# Designing a nanobody against a Mytilus xylosyltransferase

The target is an oxt-like xylosyltransferase from Mytilus, possibly a single domain of it.

Target sequence: MNPDVSPTAAVSCLIKTCQNGNCVNDSCQCTPNYAGDYCQKAYSLSGCYWNDLPVELIIPLITPQICVDACIKGSYEYAGLRIGYRCKCGTNISDPFQAAMSACDVDCNGDSAYKCGGAQAMSIYHIV

Starting nanobody, numbered sequentially like the target: EVQLVESGGGLVQAGGSLRLSCVASGITISGNSMAWYRQPPGNERDWVATIWLGFTPYADSVKGRFTVSRDNAKNTLYLQMNSLEPEDTATYYCWDNDNDIWGQGTLVTVSS

Modelled complex:
């Protein structure tokens, strides 16, 4: 499968059925704690961690759901957010080193209702 | 020499379309997180879209009108811009997140 979105990727709301969301403008708008092209994956906050994850994306208007969406596309099971706009993906949290939640105190640039890690700690979500 | 070179900008009437290209040389962009940014005259550089694997988020202001894509065989990133508005006037830059490399930009002017 080509991992990049091609010009033929969009599926019309006339035929697209979202599992945990509603189709708007040919994309699923997922309810909280669901993500994926059809909102087919649940996710939850695992906590705040000093650990790192191997894949990094910079998405200036990031939210936890957007970062989880990215990591689902890469077939990763963990999505981590740091410094308000950095999104990281991984398959596991190797040797977990959990931080106090106060270390993940930076608002997400895409929605200040959520925290997107801290200066050095990462908010890590598990994708089921 | 490593570089990203944008092209396809120009003057277009409102409601029109343009396709921008970003050709990479000296690096391979396959699998990299790539993005388009734009800088309107007198303003800061704004994020437009990202592409990584099958993940293509867009800024709200362009969603539904712009499409980012990549041709790995040509080592080229594209931005298809439809239903252009005067507010889309800007210099458009491509960015390779993995290598932290920017292109020099291509100017798009949308007239009413």
């Amino acid at each position: 499968m080509n991992p990049d979105v091609s010009p033929t990727a969009a599926v019309s709301c006339l035929i697209k059925t979202c599992q945990n969301g509603n189709c708007v403008n040919d994309s699923c708008q997922c309810t909280p704690n669901y993500a994926g092209d059809y909102c087919q994956k649940a996710y939850s906050l695992s906590g705040c961690y000093w650990n790192d994850l191997p894949v990094e994306l910079i998405i200036p208007l990031i939210t936890p759901q957007i970062c989880v969406d990215a990591c689902i596309k890469g077939s990763y099971e963990y999505a981590g957010l740091r410094i308000g706009y950095r999104c990281k993906c991984g398959t596991n949290i190797s040797d977990p080193f959990q931080a106090a939640m106060s270390a993940c105190d930076v608002d997400c640039n895409g929605d200040s209702a959520y925290k997107c890690g801290g200066a050095q700690a990462m908010s890590i979500y598990h994708i089921v | 020499e490593v570089q990203l070179v944008e092209s396809g900008g120009g003057l277009v009437q409102a409601g029109g379309s343009l396709r921008l290209s970003c050709v990479a040389s000296g690096i391979t962009i396959s699998g990299n997180s790539m993005a388009w940014y734009r800088q309107p005259p007198g303003n800061e550089r704004d994020w437009v879209a990202t592409i990584w694997l099958g993940f293509t988020p867009y800024a709200d202001s362009v969603k539904g009108r712009f499409t980012v894509s990549r041709d790995n065989a040509k080592n080229t990133l594209y931005l298809q811009m439809n239903s252009l508005e005067p507010e889309d006037t800007a210099t458009y830059y491509c960015w390779d997140n993995d290598n932290d490399i920017w292109g020099q930009g291509t100017l798009v002017t949308v007239s009413s």

All structures and binding effects described here come from computation, not experiment.

## CDR3, CDR1 and the target's strand

Step 1. The binder's Asn97, in CDR3, hydrogen-bonds to the backbone of target Glu56. What happens if we change Asn97 to Gln?

Result: The change is predicted to be strongly beneficial, and this design becomes the parent, the one later steps build on and are compared with. Gln97 bonds to the backbone of both target Glu56 and Ile58 and lies against Leu57 and Ile58, while binder Thr50 gains contact with target Ile59. The extra methylene probably lets the amide reach further along the strand.

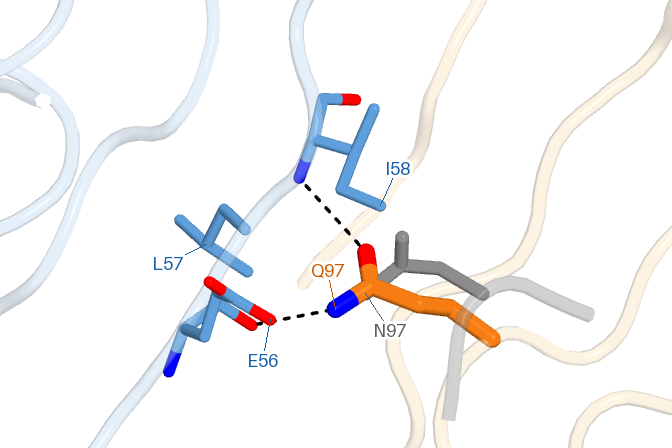
Asn97 to Gln beside target Glu56, Leu57 and Ile58, with the old side chain gray, the new one orange and the target's residues blue. The close-ups each come from a single predicted structure, whose polar contacts are dashed; the description keeps to bonds found in a majority of the models.

Step 2. The binder's Asn32, in CDR1, has no lasting contact with the target. Does changing Asn32 to Asp matter?

Result: It is predicted to be neutral, and Asn32 stays. Aspartate also finds no steady partner, so its charge probably has little to act on.

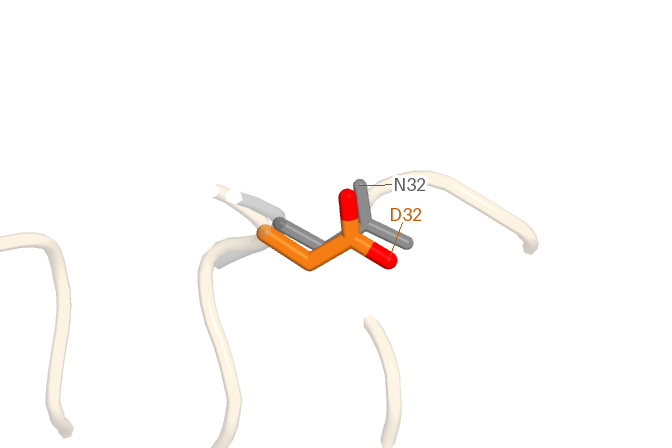
Asn32 to Asp, with no target residue near enough to draw.

Step 3. The binder's Gln97 both touches the target strand and bonds to its backbone. What about Gln97 to Met, similar in length but nonpolar?

Result: The variant ranks far lower, with no reliable placement on the target. Methionine lacks the amide, which suggests that the hydrogen bonds anchor the complex.

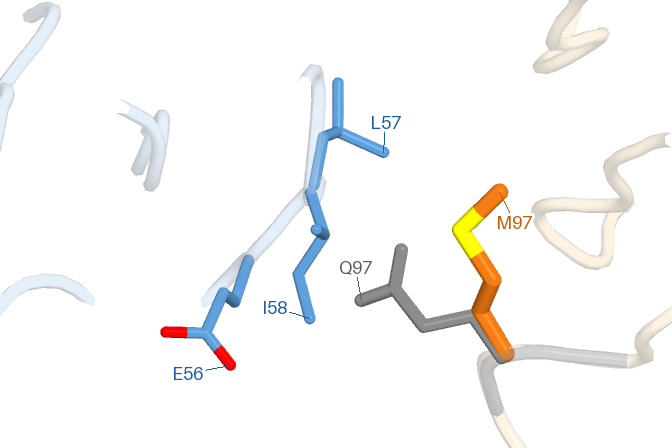
Gln97 to Met, overlaid on the parent's pose near target Glu56, Leu57 and Ile58.

Step 4. The binder's Ser33, in CDR1, only grazes target Leu57. How does Ser33 to Tyr fare?

Result: The prediction is deleterious. Tyr33 meets target Leu57 and Ile58 and bonds to the Ile58 backbone, but binder Trp47, Thr50 and Pro57 all lose target Ile59. The ring seems to make its contacts at its neighbours' expense.

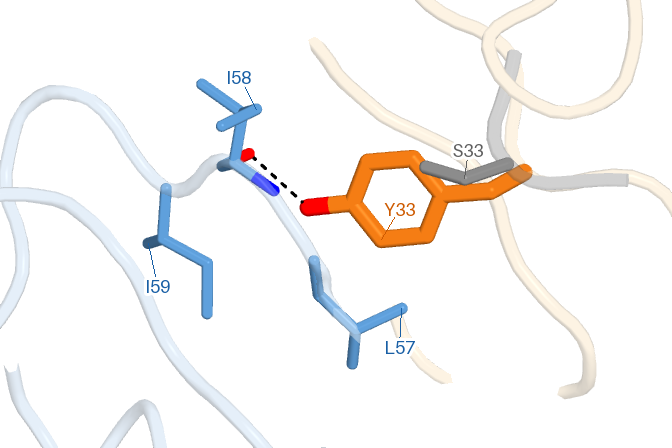
Ser33 to Tyr beside target Leu57, Ile58 and Ile59.

## CDR2 and the neighbouring loops

Step 5. The binder's Pro57, in CDR2, rests against target Ile59. What follows from Pro57 to Thr?

Result: This design ranks higher and becomes the parent. Thr57 only brushes target Ile59 and Ile66, and binder Thr50 loses Ile59, so the contacts do not explain the gain. A branched residue free of proline's ring may suit the local backbone better.

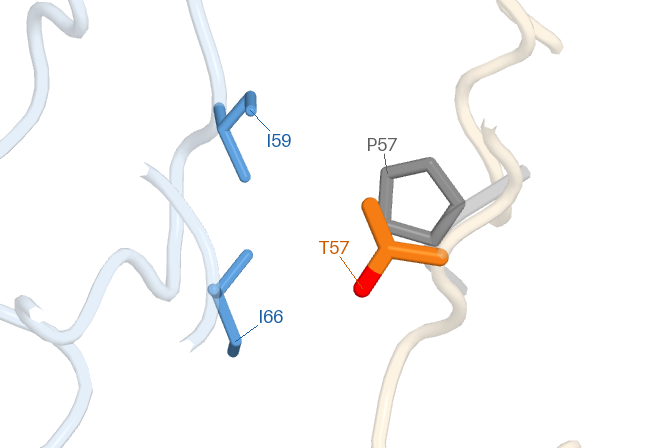
Pro57 to Thr near target Ile59 and Ile66.

Step 6. The binder's Ser33 is still just within reach of target Leu57. What does Ser33 to Phe, a ring without a hydroxyl, do?

Result: It is predicted to be deleterious. Phe33 contacts target Leu57, Ile58 and Ile59, but the binder shifts: its Trp52 loses target Tyr76, and its Gln97 loses target Leu57. Both rings appear too bulky here.

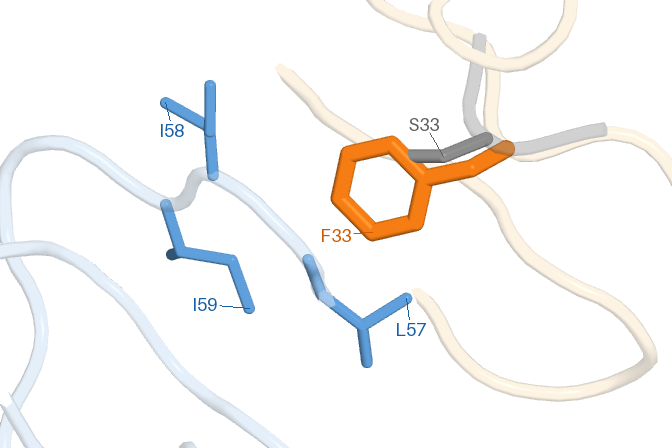
Ser33 to Phe beside target Leu57, Ile58 and Ile59.

Step 7. Besides bonding to the strand, the binder's Gln97 lies against the hydrophobic target residues Leu57 and Ile58. How does Gln97 to Leu compare?

Result: The design ranks far lower, and its position on the target becomes uncertain. Like methionine, leucine offers no side-chain hydrogen bonds, the likely cause.

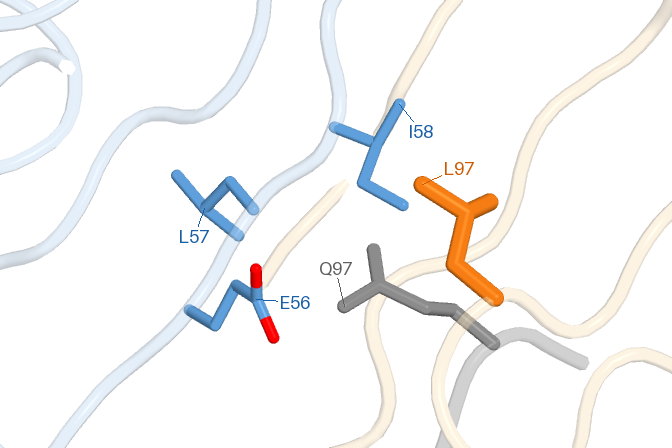
Gln97 to Leu near target Glu56, Leu57 and Ile58.

Step 8. The binder's Tyr58, in CDR2, makes no persistent target contact. What is the effect of Tyr58 to Gln?

Result: The ranking hardly moves, and Tyr58 is retained. The binder shifts and its Thr57 gains target Ile66, but Gln58 has no steady partner either. This side chain seems to contribute little.

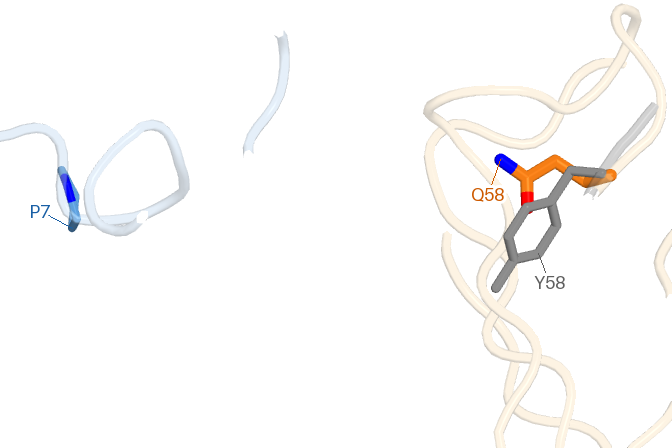
Tyr58 to Gln, shown with target Pro7.

Step 9. The binder's Thr57 lightly touches target Ile59 and Ile66. What if we remove its methyl group by changing Thr57 to Ser?

Result: A deleterious effect is predicted. Ser57 grazes only target Ile59. Binder Asp60 gains target Leu61, but binder Trp47 loses target Ile59 and binder Phe55 loses target Asp69. Threonine's branch may help keep its neighbours seated.

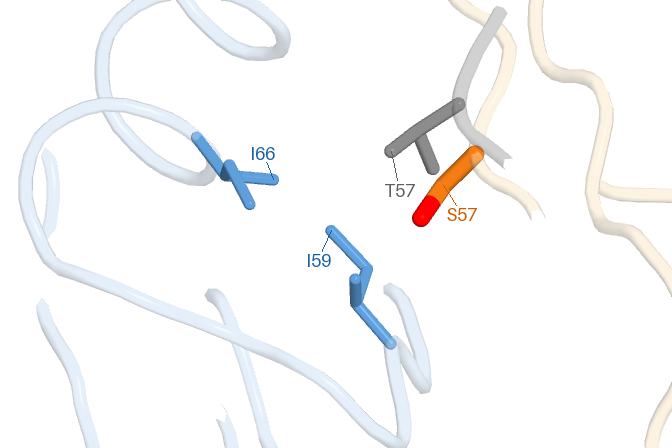
Thr57 to Ser near target Ile59 and Ile66.

Step 10. The binder's Ser33 makes only marginal contact with target Leu57. Where does Ser33 to Val lead?

Result: It is predicted to be beneficial, and Val33 joins Gln97 and Thr57 in the parent. Valine settles against target Leu57, and as the pose adjusts, binder Phe55 reaches Leu57 too. A compact hydrophobic group probably fills a space that serine leaves open and a ring overfills.

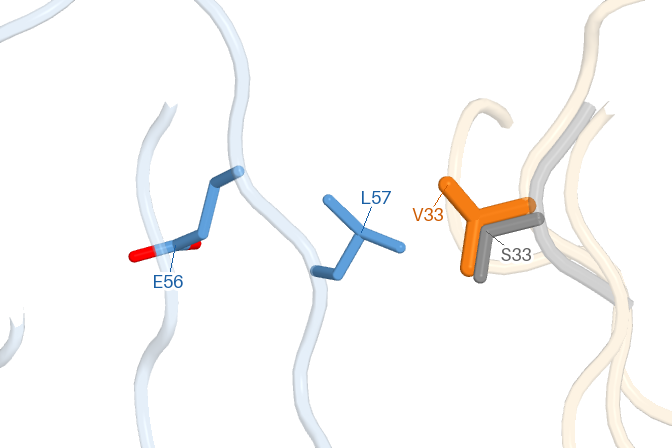
Ser33 to Val beside target Glu56 and Leu57.

## Around target residues 56 to 61

Step 11. The binder's Thr50, in CDR2, just brushes target Ile58. What comes of Thr50 to Arg?

Result: The variant ranks far lower and has no dependable modelled pose. A long, charged side chain is probably hard to accommodate against this hydrophobic stretch.

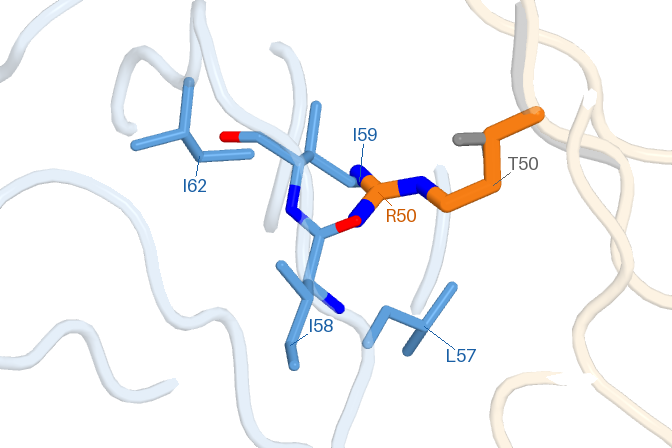
Thr50 to Arg, overlaid on the parent's pose near target Leu57, Ile58, Ile59 and Ile62.

Step 12. The binder's Gln97 still bonds to the backbone of target Glu56 and Ile58. With Val33 now present, how does Gln97 to Leu behave?

Result: Again the prediction is strongly deleterious. This time there is a pose to inspect: Leu97 keeps contact with target Leu57 and Ile58, but the hydrogen bonds are gone. This supports the inference that packing cannot replace the amide.

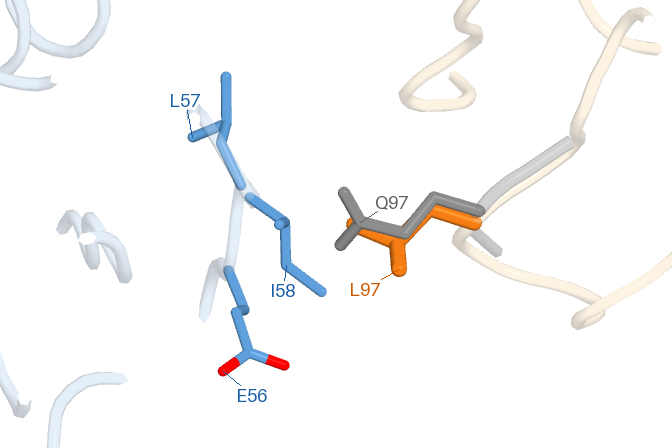
Gln97 to Leu in the Val33 parent, beside target Glu56, Leu57 and Ile58.

Step 13. In this parent, the binder's Thr57 sits against target Ile59. What happens with Thr57 to Val, which swaps the hydroxyl for a methyl?

Result: The change is predicted to be neutral, so Thr57 remains. Val57 contacts target Ile59 and Ile66. Since valine matches threonine and serine falls short, branched shape probably matters more than the hydroxyl.

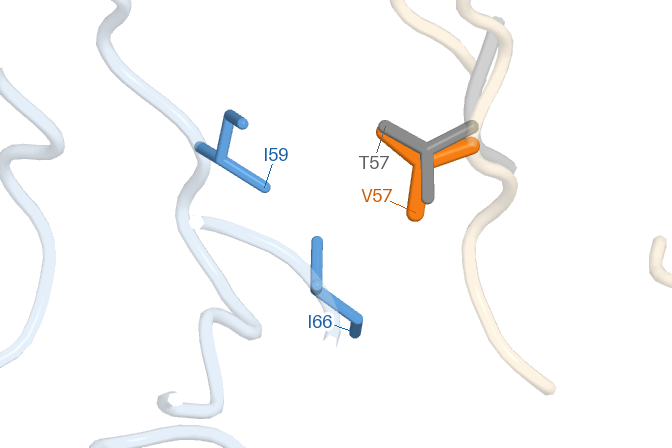
Thr57 to Val beside target Ile59 and Ile66.

Step 14. The binder's Ala59, in CDR2, skims target Leu61. Does Ala59 to Ser make a difference?

Result: The two designs rank about level, and Ala59 stays. Serine makes the same faint contact, so the added hydroxyl appears to cost and offer little.

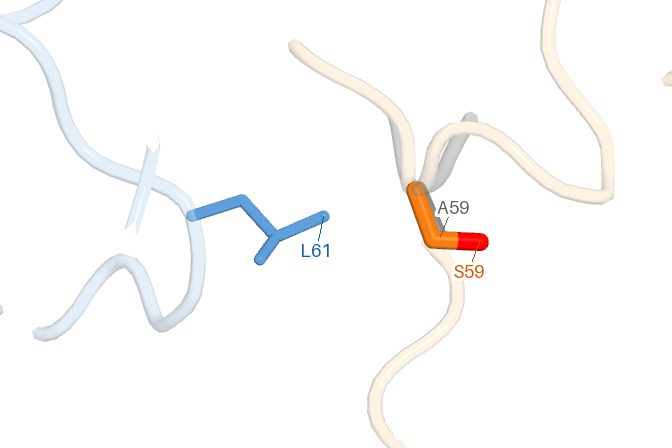
Ala59 to Ser near target Leu61.

## CDR2 and the target's helix

Step 15. The binder's Phe55, in CDR2, spans target Leu57 and Ile59 on the strand and Ile66, Asp69, Ala70 and Lys73 on the helix. What does Phe55 to Tyr bring?

Result: The variant ranks lower. Tyr55 bonds to the backbone of target Ile66 and keeps Asp69, Ala70 and Lys73, but no longer packs with Leu57, Ile59 or Ile66. Accommodating the hydroxyl may draw the ring away from these hydrophobic residues.

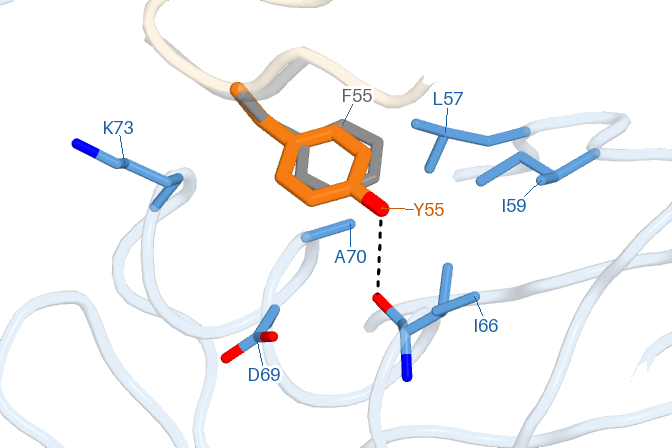
Phe55 to Tyr among target Leu57, Ile59, Ile66, Asp69, Ala70 and Lys73.

Step 16. What if the binder's bridge between strand and helix loses its side chain, with Phe55 to Gly?

Result: This is predicted to be strongly deleterious. Gly55 holds no steady contact, the pose moves, and binder Trp47 and Thr57 lose target Leu61 and Ile59, respectively. New contacts form, from binder Tyr37 to target Pro60 and binder Lys63 to target Ser27, along with a backbone hydrogen bond from binder Gly54 to target Gly74. They apparently cannot make up for the ring.

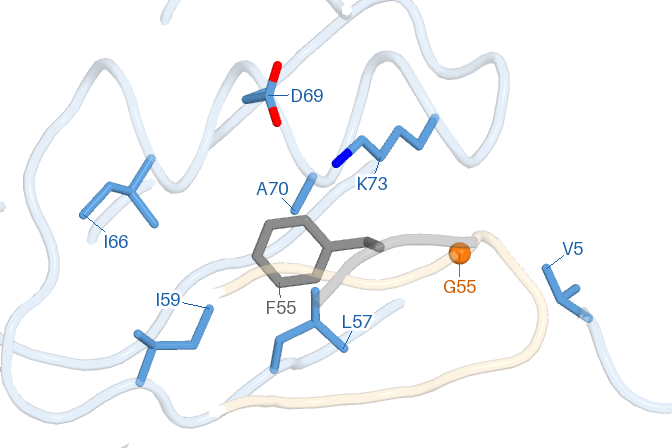
Phe55 to Gly, with target residues including Leu57, Ile59, Ile66, Ala70 and Lys73.

Step 17. Next door, the binder's Gly54 is in slight contact with target Pro7 and Lys73. How does Gly54 to Val turn out?

Result: The predicted effect is neutral, and Gly54 is kept. Val54 leans on target Lys73, so there seems to be room for a side chain, but little reward.

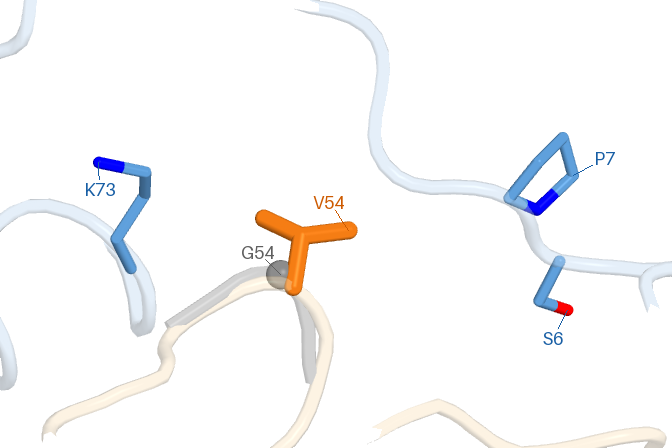
Gly54 to Val near target Ser6, Pro7 and Lys73.

Step 18. The binder's Phe55 touches both the target's strand and its helix. What about a larger ring, Phe55 to Trp?

Result: It ranks about the same, leaving Phe55 in the parent. The pose shifts, yet Trp55 reaches the same target residues, and binder Thr50 gains target Ile59. A broad, mostly nonpolar ring of either size seems able to cover this surface.

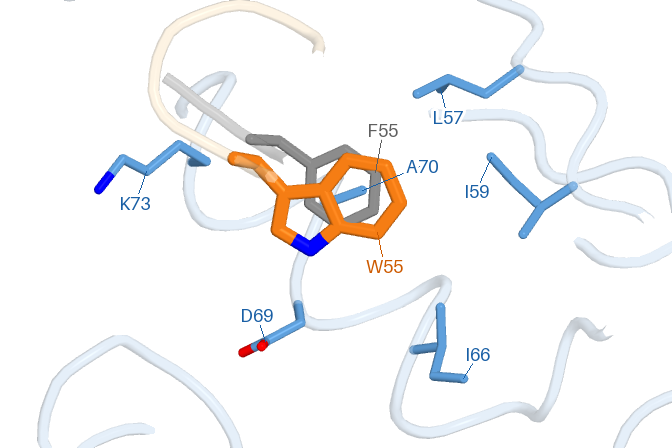
Phe55 to Trp among target Leu57, Ile59, Ile66, Asp69, Ala70 and Lys73.

Step 19. The binder's Phe55 reaches from target Leu57 and Ile59 across to the helix. What do we get from Phe55 to Leu, hydrophobic but not aromatic?

Result: The design ranks far lower. Leu55 retains only target Ala70 and Lys73. It is probably too small to span the site.

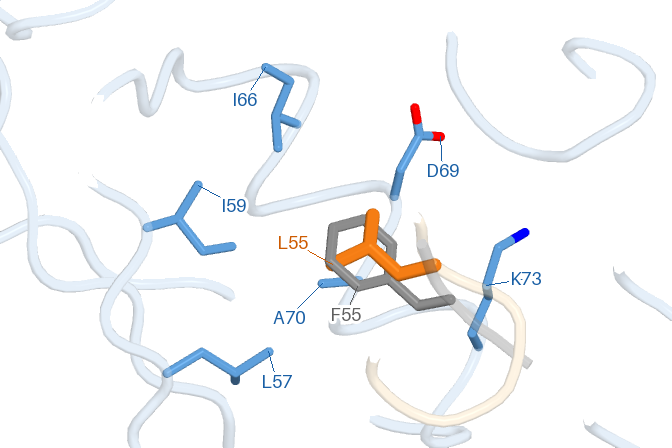
Phe55 to Leu among target Leu57, Ile59, Ile66, Asp69, Ala70 and Lys73.

## The whole interface

The best design is the parent from step 10, carrying Ser33 to Val, Pro57 to Thr and Asn97 to Gln. It ranks far higher than the start, and its interface is predicted with confidence.

Its sequence: EVQLVESGGGLVQAGGSLRLSCVASGITISGNVMAWYRQPPGNERDWVATIWLGFTTYADSVKGRFTVSRDNAKNTLYLQMNSLEPEDTATYYCWDQDNDIWGQGTLVTVSS

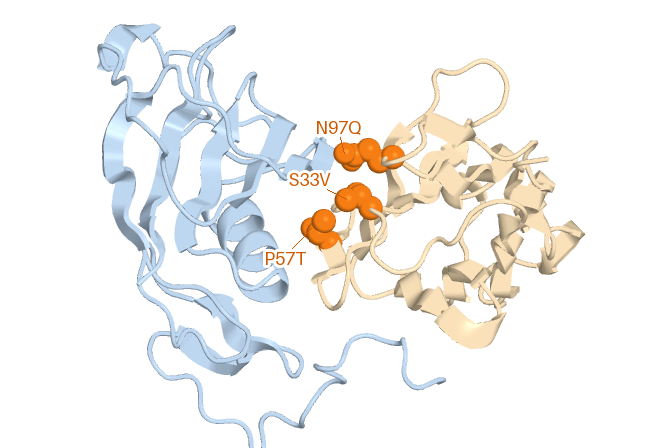
The whole complex, with the target pale blue, the binder pale orange and the side chains that differ from the start as orange spheres.

What does this target want from a binder? Along its strand, the predictions favor glutamine at binder position 97, whose amide reaches the backbone of target Glu56 and Ile58. Across its strand and helix, they favor phenylalanine or tryptophan at binder position 55. They also favor small, branched residues in support: valine at binder position 33, against target Leu57, and threonine or valine at binder position 57, against target Ile59.

Other binder residues carry the modelled interface but were never varied. Trp52 covers target Val55, Leu57, Ala70, Gly74, Tyr76 and Cys89, and Trp95 meets target Ile58. From the framework, Trp47 lies over target Ile59, Pro60 and Leu61, and Asn72 hydrogen-bonds to target Asp4. The changes tried at binder positions 32, 54, 58 and 59 make little predicted difference.

On the binder, the predictions argue against methionine or leucine at 97, rings at 33, arginine at 50, serine or proline at 57, and tyrosine, leucine or glycine at 55. They favor a new contact or hydrogen bond only when it leaves the main hydrophobic packing and the bonds to the strand intact.